# Recognizing the KH domain of ribosomal protein uS3

A histidine on an exposed strand, able both to stack and to hydrogen-bond, marks this site on the KH type-2 domain of *Pseudomonas aeruginosa* small ribosomal subunit protein uS3.

Target: VREYLQDKLKSASVSRIDIHRPAQTARITIHTARPGIVIGKKGEDVEKLRQDLTKQMGVPVHINIEEIR

Starting antibody Fv: VH: QVQLVESGGGVVRPGRSLRLSCAASGFTFLVYSMNWVRQAPGKGLEWVAYINDDGSEKYYRDSVKGRFTISRDDSKNTLYLQMNSLRTEDTAVYYCARSYPFTLRRRGGYQYFDVWGLGTTVTVSS VL: DIVMTQSPLSLSVTPGEPASISCRSSQSLVLDNDNSFLDWYLQKPGHSPQLLIYLASNRASGVPDRFSGSGSGTEYTLKISRVEAEDVGVYYCMQGVQDPVTFGQGTKLEIK

A model of the two together, with the target as the first chain:
Amino acid sequence: VREYLQDKLKSASVSRIDIHRPAQTARITIHTARPGIVIGKKGEDVEKLRQDLTKQMGVPVHINIEEIR
Amino acid sequence: QVQLVESGGGVVRPGRSLRLSCAASGFTFLVYSMNWVRQAPGKGLEWVAYINDDGSEKYYRDSVKGRFTISRDDSKNTLYLQMNSLRTEDTAVYYCARSYPFTLRRRGGYQYFDVWGLGTTVTVSS
Amino acid sequence: DIVMTQSPLSLSVTPGEPASISCRSSQSLVLDNDNSFLDWYLQKPGHSPQLLIYLASNRASGVPDRFSGSGSGTEYTLKISRVEAEDVGVYYCMQGVQDPVTFGQGTKLEIK
Repeated sequence: VREYLQDKLKSASVSRIDIHRPAQTARITIHTARPGIVIGKKGEDVEKLRQDLTKQMGVPVHINIEEIR
Repeated sequence: QVQLVESGGGVVRPGRSLRLSCAASGFTFLVYSMNWVRQAPGKGLEWVAYINDDGSEKYYRDSVKGRFTISRDDSKNTLYLQMNSLRTEDTAVYYCARSYPFTLRRRGGYQYFDVWGLGTTVTVSS
Repeated sequence: DIVMTQSPLSLSVTPGEPASISCRSSQSLVLDNDNSFLDWYLQKPGHSPQLLIYLASNRASGVPDRFSGSGSGTEYTLKISRVEAEDVGVYYCMQGVQDPVTFGQGTKLEIK
């Protein structure tokens, strides 16, 4: 999962990815200088990312984006 | 079927308390951020409070800070709003609303409310 | 707080004709490059609100394609290409870019 996210988000200046798996779910926090790139046009990129992770991890996924400077 | 059903509204005098509940079904409650939005009679919509998916962040509109507390019990798929020191201006229909399971934390979170409850009426009068 | 101002506040439309509702924000709703955190809701008479448009231009699931959203920065528009009787109600814009989340005053749409 971490390697997948690092590859997908290369252009987003991601400094850190936190993965939490509480209670048969996943909470993924992406620390980035470029949140707009993670979100994508019309939010399509973050929704596709959430869907792909849900399929890959087999649990419901919440994506949290934290902007860094 | 995704559904939100509020309860706990009623008629109370100023200074009293009420606790609203919002029962969630048809989706995985614990990955969603949740909100309370209210609507005074004949008026528009007004956001009241927010709680994120794990309950670690809570935000309130200024006029209810210190009086209202949002909470969630993921084992019961239920959102709560504890309303203390009620005022006549708190009179409204209260809706619970589900936020999309994506947040942008530095700015208090990005929100759009894709599922709304049926509403519960709170009347605060002398 | 970001102030959201809708116009008109009331609108009467002949069935089959287009309708347009404007929403102006006191600050830009654009984050980074092109995402506008502006949503539209419809509250039909006697019902709770329902999401119509999110991120300025995306139609929510089940929303007919006669509804469209556009705009950027501080000015946004909801258009209905051909108004139908089921479209009556109050339309609200909402910004979700910063706390507190704030709504416009609402625009009541009626059928002539």

Numbering is sequential along each chain, and binder residues are labelled heavy or light. All structures and binding effects here are computed, not measured.

Initially, heavy CDR3 pairs its backbone with target I63 and I65, beside that histidine, H62. The light chain meets the target from G36 to K42.

## Trial 1: heavy R107H, light N35Q

The binder with R to H at heavy position 107 and N to Q at light position 35 is predicted to match the start. Neither residue at heavy 107 holds the target steadily. The longer light amide keeps a hydrogen bond to target K42's backbone but loses G40. Neither mutation is kept.

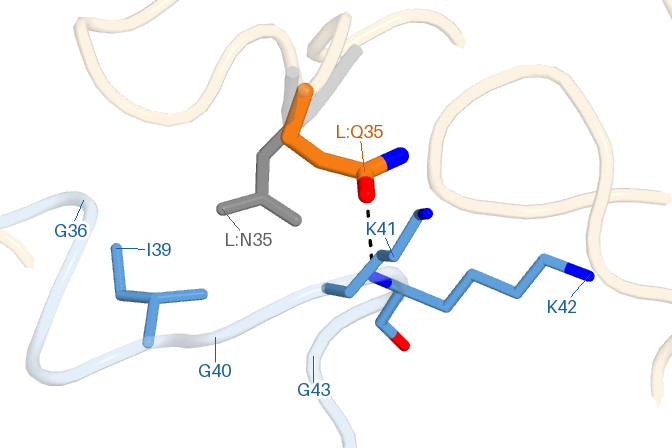
Light N35Q near target G40 and K42, with the old side chain gray, the new orange and target residues blue. Only one of the repeated predictions is pictured each time, with dashes for its possible hydrogen bonds; the text counts only contacts that most of the models share.

## Trial 2: heavy Y100D, T103E

Changing Y to D at heavy position 100 and T to E at heavy 103 weakens the predicted interaction. The originals hydrogen-bond to target E47 and to H62 and N64, respectively. No reliable pose emerges, so repulsion between the aspartate and E47 is only a possibility.

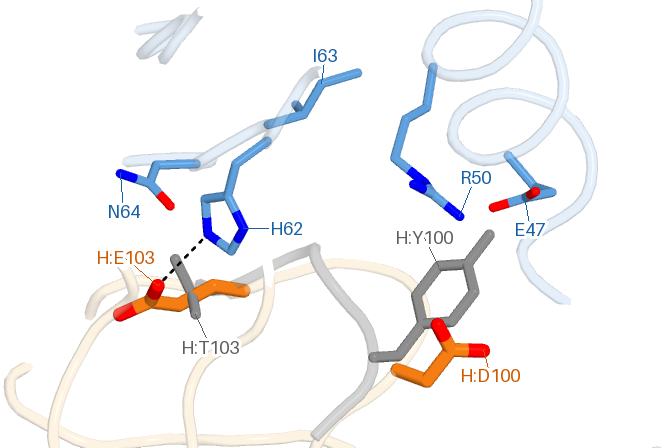
Heavy Y100D and T103E with target E47, H62 and N64.

## Trial 3: heavy D53Y, F102W, light N33E

The binder changes by D to Y at heavy position 53, F to W at heavy 102 and N to E at light 33. What follows is a slight predicted enhancement, and all three carry forward.

The larger tryptophan retains target I39 and V46 and reaches I63, covering more hydrophobic surface. Light E33 turns a glancing contact with target R34 into a salt bridge, while heavy Y53 exchanges a salt bridge to target R27 for a backbone hydrogen bond. Their contributions cannot be separated.

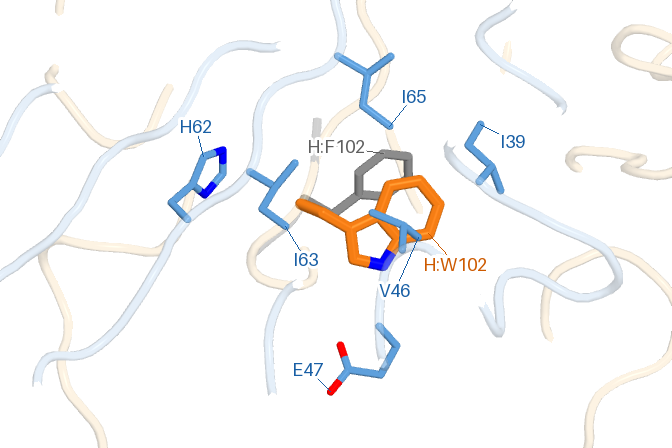
Heavy F102W among target I39, V46 and I63.

## Trial 4: heavy T103Y, light D32Q

With T to Y at heavy position 103 and D to Q at light 32, predicted affinity is preserved. Tyrosine loses the hydrogen bond to target N64 but rests against H62 and keeps the backbone pairing, which may explain the tolerance. Light 32 shifts from target G36 to P35. Neither is retained.

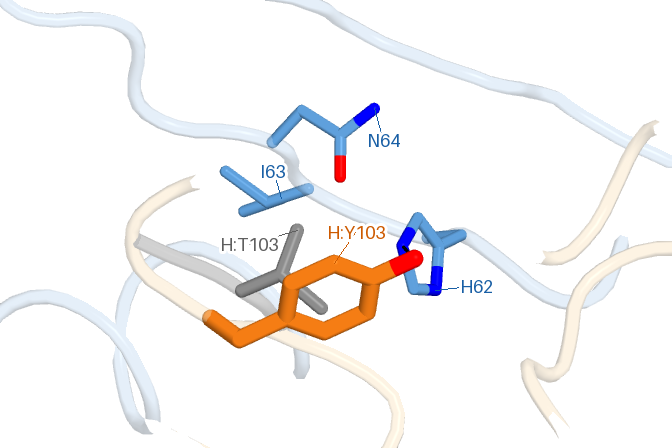
Heavy T103Y beside target H62, I63 and N64.

## Trial 5: heavy L30Q, D54W

It would seem that L to Q at heavy position 30 and D to W at heavy 54 leave computed affinity where it was. Glutamine adds a hydrogen bond to target A23's backbone, and tryptophan reaches H20 as well as R27. Light E33 loses its salt bridge, perhaps offsetting these gains. Both mutations are dropped.

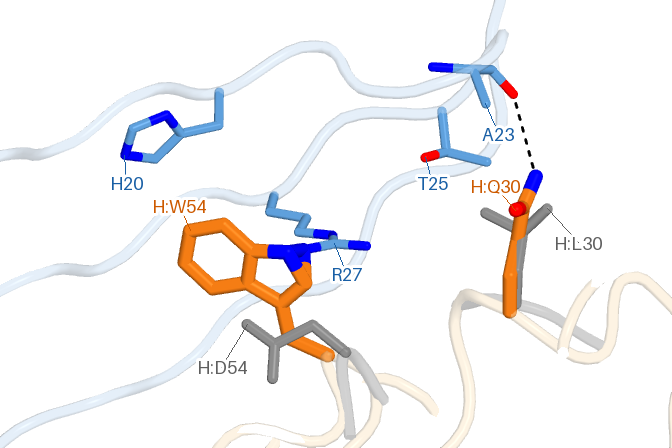
Heavy L30Q and D54W with target H20, A23, T25 and R27.

## Trial 6: heavy S33W, light N35M

The short version for S to W at heavy position 33 and N to M at light 35: worse predicted binding. Tryptophan, like serine, only grazes target H62. Methionine lies against target G36 and I39 but cannot replace asparagine's hydrogen bonds. Light N58 also loses its bond to target K42, possibly adding to the cost.

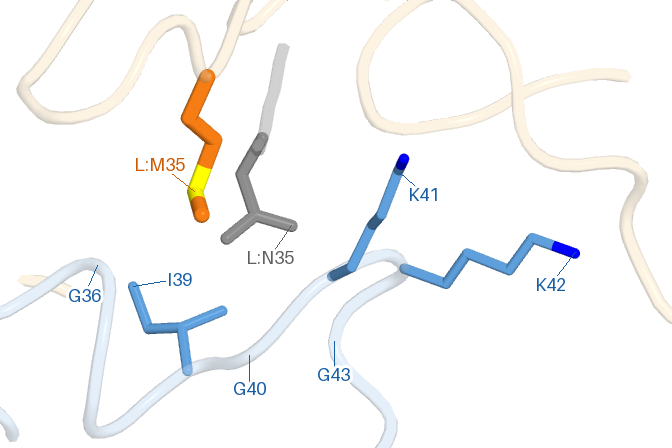
Light N35M near target G36, I39 and K42.

## Trial 7: heavy Y53D, W102F, light D99S

The binder with Y to D at heavy position 53, W to F at heavy 102 and D to S at light 99 is predicted to match the best design so far, which stands. Aspartate recovers the salt bridge to target R27, and phenylalanine touches I65 instead of I63. Light 99 makes no lasting contact either way. Any advantage of the larger heavy residues seems small.

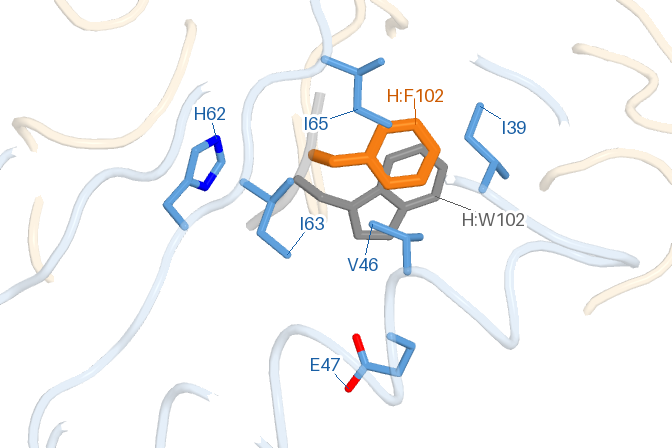
Heavy W102F among target I39, V46, I63 and I65.

## Trial 8: heavy W102Y, light N35Q

The thing to know about W to Y at heavy position 102 and N to Q at light 35 is that they leave predicted binding about level. Tyrosine gives up target I39 but retains V46 and I63, suggesting that another aromatic ring can serve. Glutamine bonds to the target backbone at G36 and G40 rather than G40 and K42. Neither carries forward.

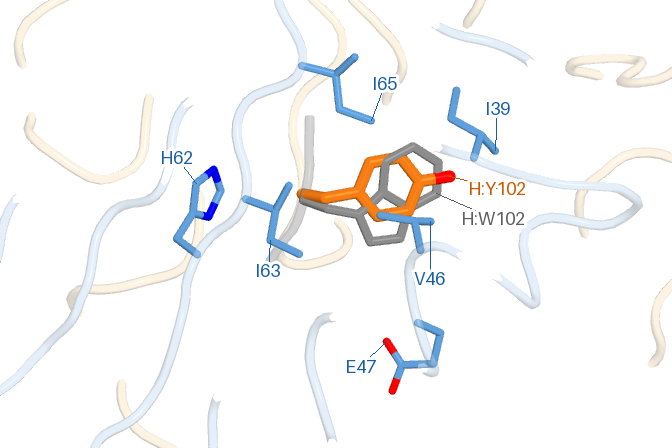
Heavy W102Y beside target I39, V46 and I63.

## Trial 9: heavy Y100R, W102R, light S57Y

The mutations are Y to R at heavy position 100, W to R at heavy 102 and S to Y at light 57. What follows is a large predicted impairment, with no dependable pose. Heavy Y100 had rested on target E47, and light S57 had skimmed K42. Placing charge against the tryptophan's hydrophobic patch is a plausible cause.

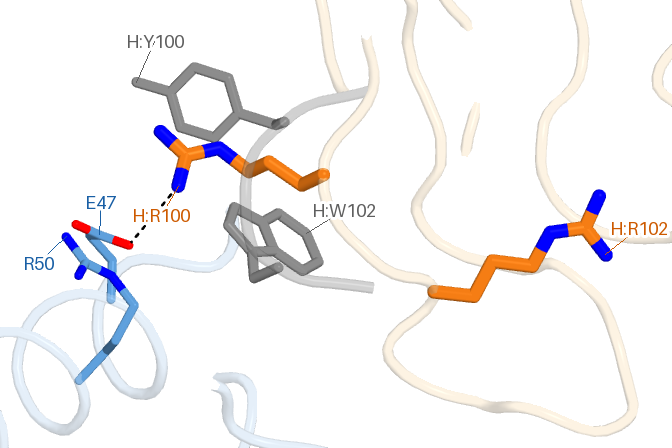
Heavy Y100R and W102R with target E47 and R50, the old binder overlaid on the new pose.

## Trial 10: heavy W102R, R105Y, light D32V

With W to R at heavy position 102, R to Y at heavy 105 and D to V at light 32, predicted affinity falls sharply. The binder cannot be placed reliably. Besides the aromatic packing, the mutations put at risk an arginine's contact with target E66 and a hydrogen bond to G36.

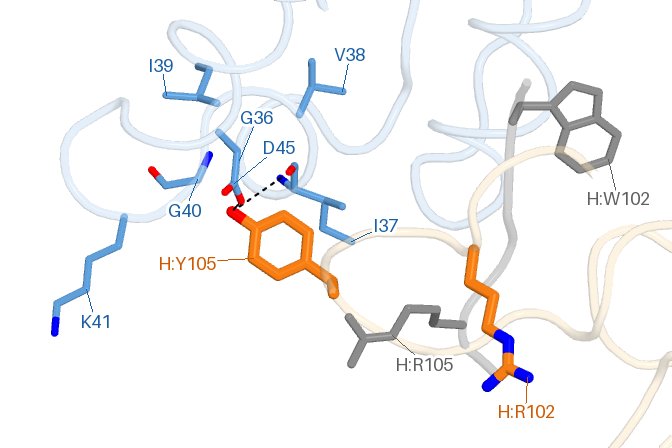
Heavy W102R and R105Y with target G36 through K41, the old binder overlaid on the new pose.

## Trial 11: heavy Y100G, light N35P

It would seem that Y to G at heavy position 100 and N to P at light 35 leave predicted affinity higher. Both are kept.

Glycine abandons the packing against target E47 and only brushes H62. Proline trades hydrogen bonds to target G40 and K42 for nonpolar contact with I39. Methionine also reached I39, so that contact alone is an unlikely explanation. Glycine's freedom or proline's rigidity may suit the loop shapes.

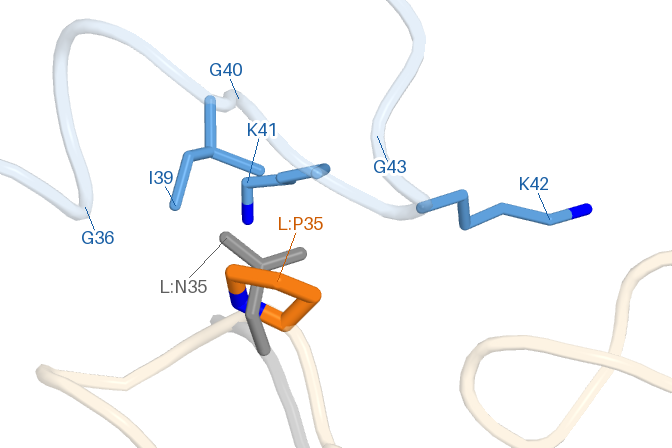
Light N35P near target I39, G40 and K42.

## Trial 12: heavy W102M, R105N, R106V

The short version for W to M at heavy position 102, R to N at heavy 105 and R to V at heavy 106: far worse predicted binding. No trustworthy pose remains. Losing the ring together with the salt bridges to target E66 and E67 probably removes too much support.

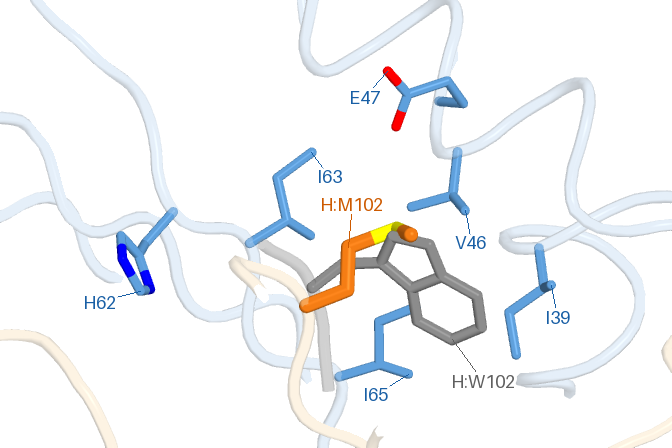
Heavy W102M with target I39, V46 and I63.

## Trial 13: heavy T28V, light D34E, L55S

The binder with T to V at heavy position 28, D to E at light 34 and L to S at light 55 is predicted to fall far below the best design so far. Valine touches target P60 instead of T25. Previously faint contacts grow, as glutamate bonds to target K41's backbone and serine meets K42. Heavy R105 loses its bridge to target E66 and heavy L104 leaves target P35, but the contacts do not clearly explain so large a drop.

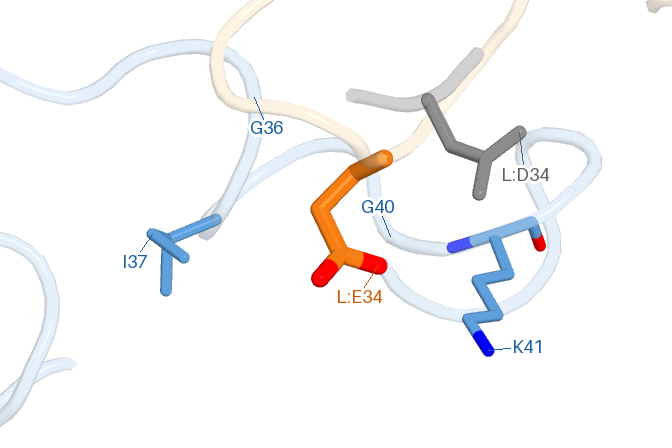
Light D34E beside target G36, I37, G40 and K41.

## Trial 14: heavy W102E, R105D

Changing W to E at heavy position 102 and R to D at heavy 105 greatly weakens the predicted interaction, leaving the pose unresolved. In the old arrangement, one carboxylate would face hydrophobic side chains and the other target E66, both presumably unfavorable.

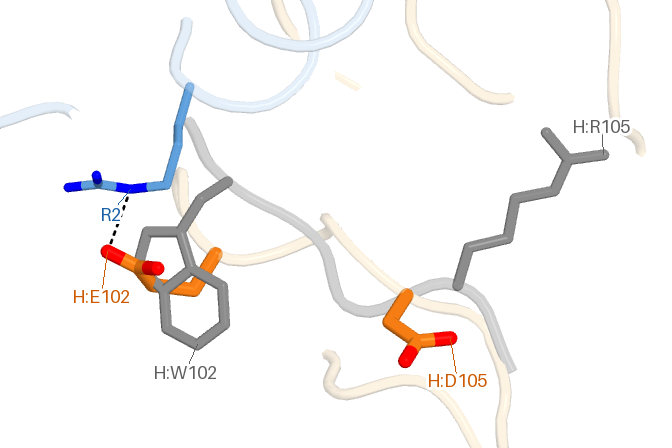
Heavy W102E and R105D with target R2, the old binder overlaid on the new pose.

## Trial 15: heavy D54F, W102H, T103Q

The heavy chain changes by D to F at position 54, W to H at 102 and T to Q at 103. Severe predicted impairment follows, without a credible pose. Heavy D54 had hardly engaged target R27, so the likelier costs are a smaller, more polar ring on the hydrophobic patch and disturbed bonding to target H62 and N64.

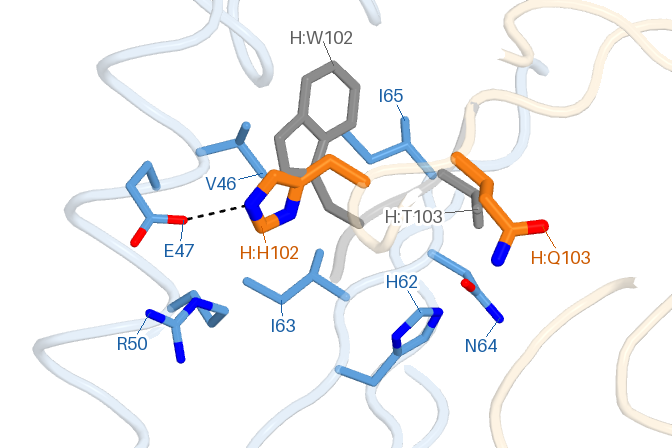
Heavy W102H and T103Q with target V46, H62, I63 and N64.

## Trial 16: heavy T103H, light S57K

With T to H at heavy position 103 and S to K at light 57, predicted affinity slips. Histidine keeps threonine's hydrogen bonds and adds packing against target H62 and N64, while lysine loses serine's faint touch on K42. Heavy R106 loses its salt bridge to target E67, which may outweigh the gains.

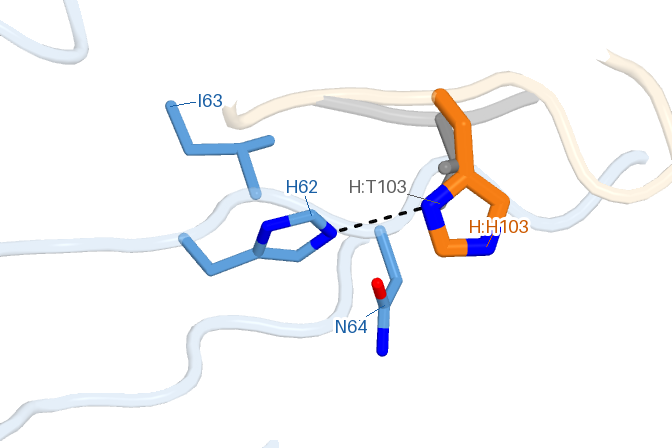
Heavy T103H beside target H62, I63 and N64.

## Trial 17: heavy Y53E, light D32S

It would seem that Y to E at heavy position 53 and D to S at light 32 leave predicted affinity higher. Both are kept.

Glutamate still lies against target R27, now with a complementary charge, and replaces packing on N64 with a hydrogen bond. Serine surrenders the bond to target G36 but removes an acid that began near target E67. Either mutation could account for the gain.

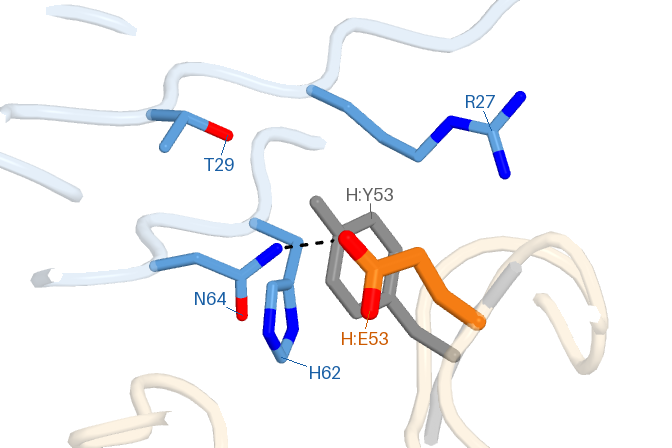
Heavy Y53E with target R27, T29, H62 and N64.

## The resulting design

Trial 17 yields the overall best: VH: QVQLVESGGGVVRPGRSLRLSCAASGFTFLVYSMNWVRQAPGKGLEWVAYINEDGSEKYYRDSVKGRFTISRDDSKNTLYLQMNSLRTEDTAVYYCARSGPWTLRRRGGYQYFDVWGLGTTVTVSS VL: DIVMTQSPLSLSVTPGEPASISCRSSQSLVLSEDPSFLDWYLQKPGHSPQLLIYLASNRASGVPDRFSGSGSGTEYTLKISRVEAEDVGVYYCMQGVQDPVTFGQGTKLEIK

It carries heavy E53, G100 and W102 with light S32, E33 and P35. It is predicted to bind far better than the start, with moderate confidence in the modelled interface.

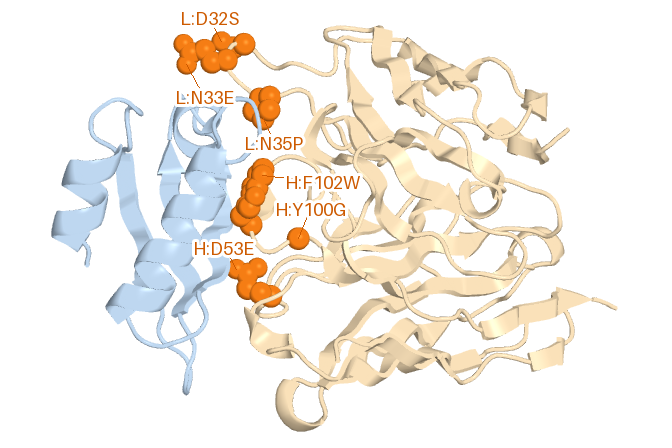
The final complex, with the target pale blue, the binder pale orange and side chains that differ from the start as orange spheres.

## What this target wants

The predictions favor a heavy CDR3 whose backbone pairs with target I63 and I65. Heavy 102 should offer a large aromatic ring to target I39, V46 and I63, with tryptophan, phenylalanine and tyrosine all serving. Threonine at heavy 103 suits target H62 and N64, and arginines at heavy 105 and 106 complement the nearby E66 and E67.

Around this core, they favor glutamates at heavy 53 and light 33, facing target arginines, along with glycine at heavy 100, proline at light 35 and serine at light 32. These preferences all come from combined mutations.

The predictions argue against charge at heavy 102, against removing its ring together with the neighboring arginines, and against acids at heavy 100 and 103 together. Extra peripheral contacts alone do not promise better predicted binding.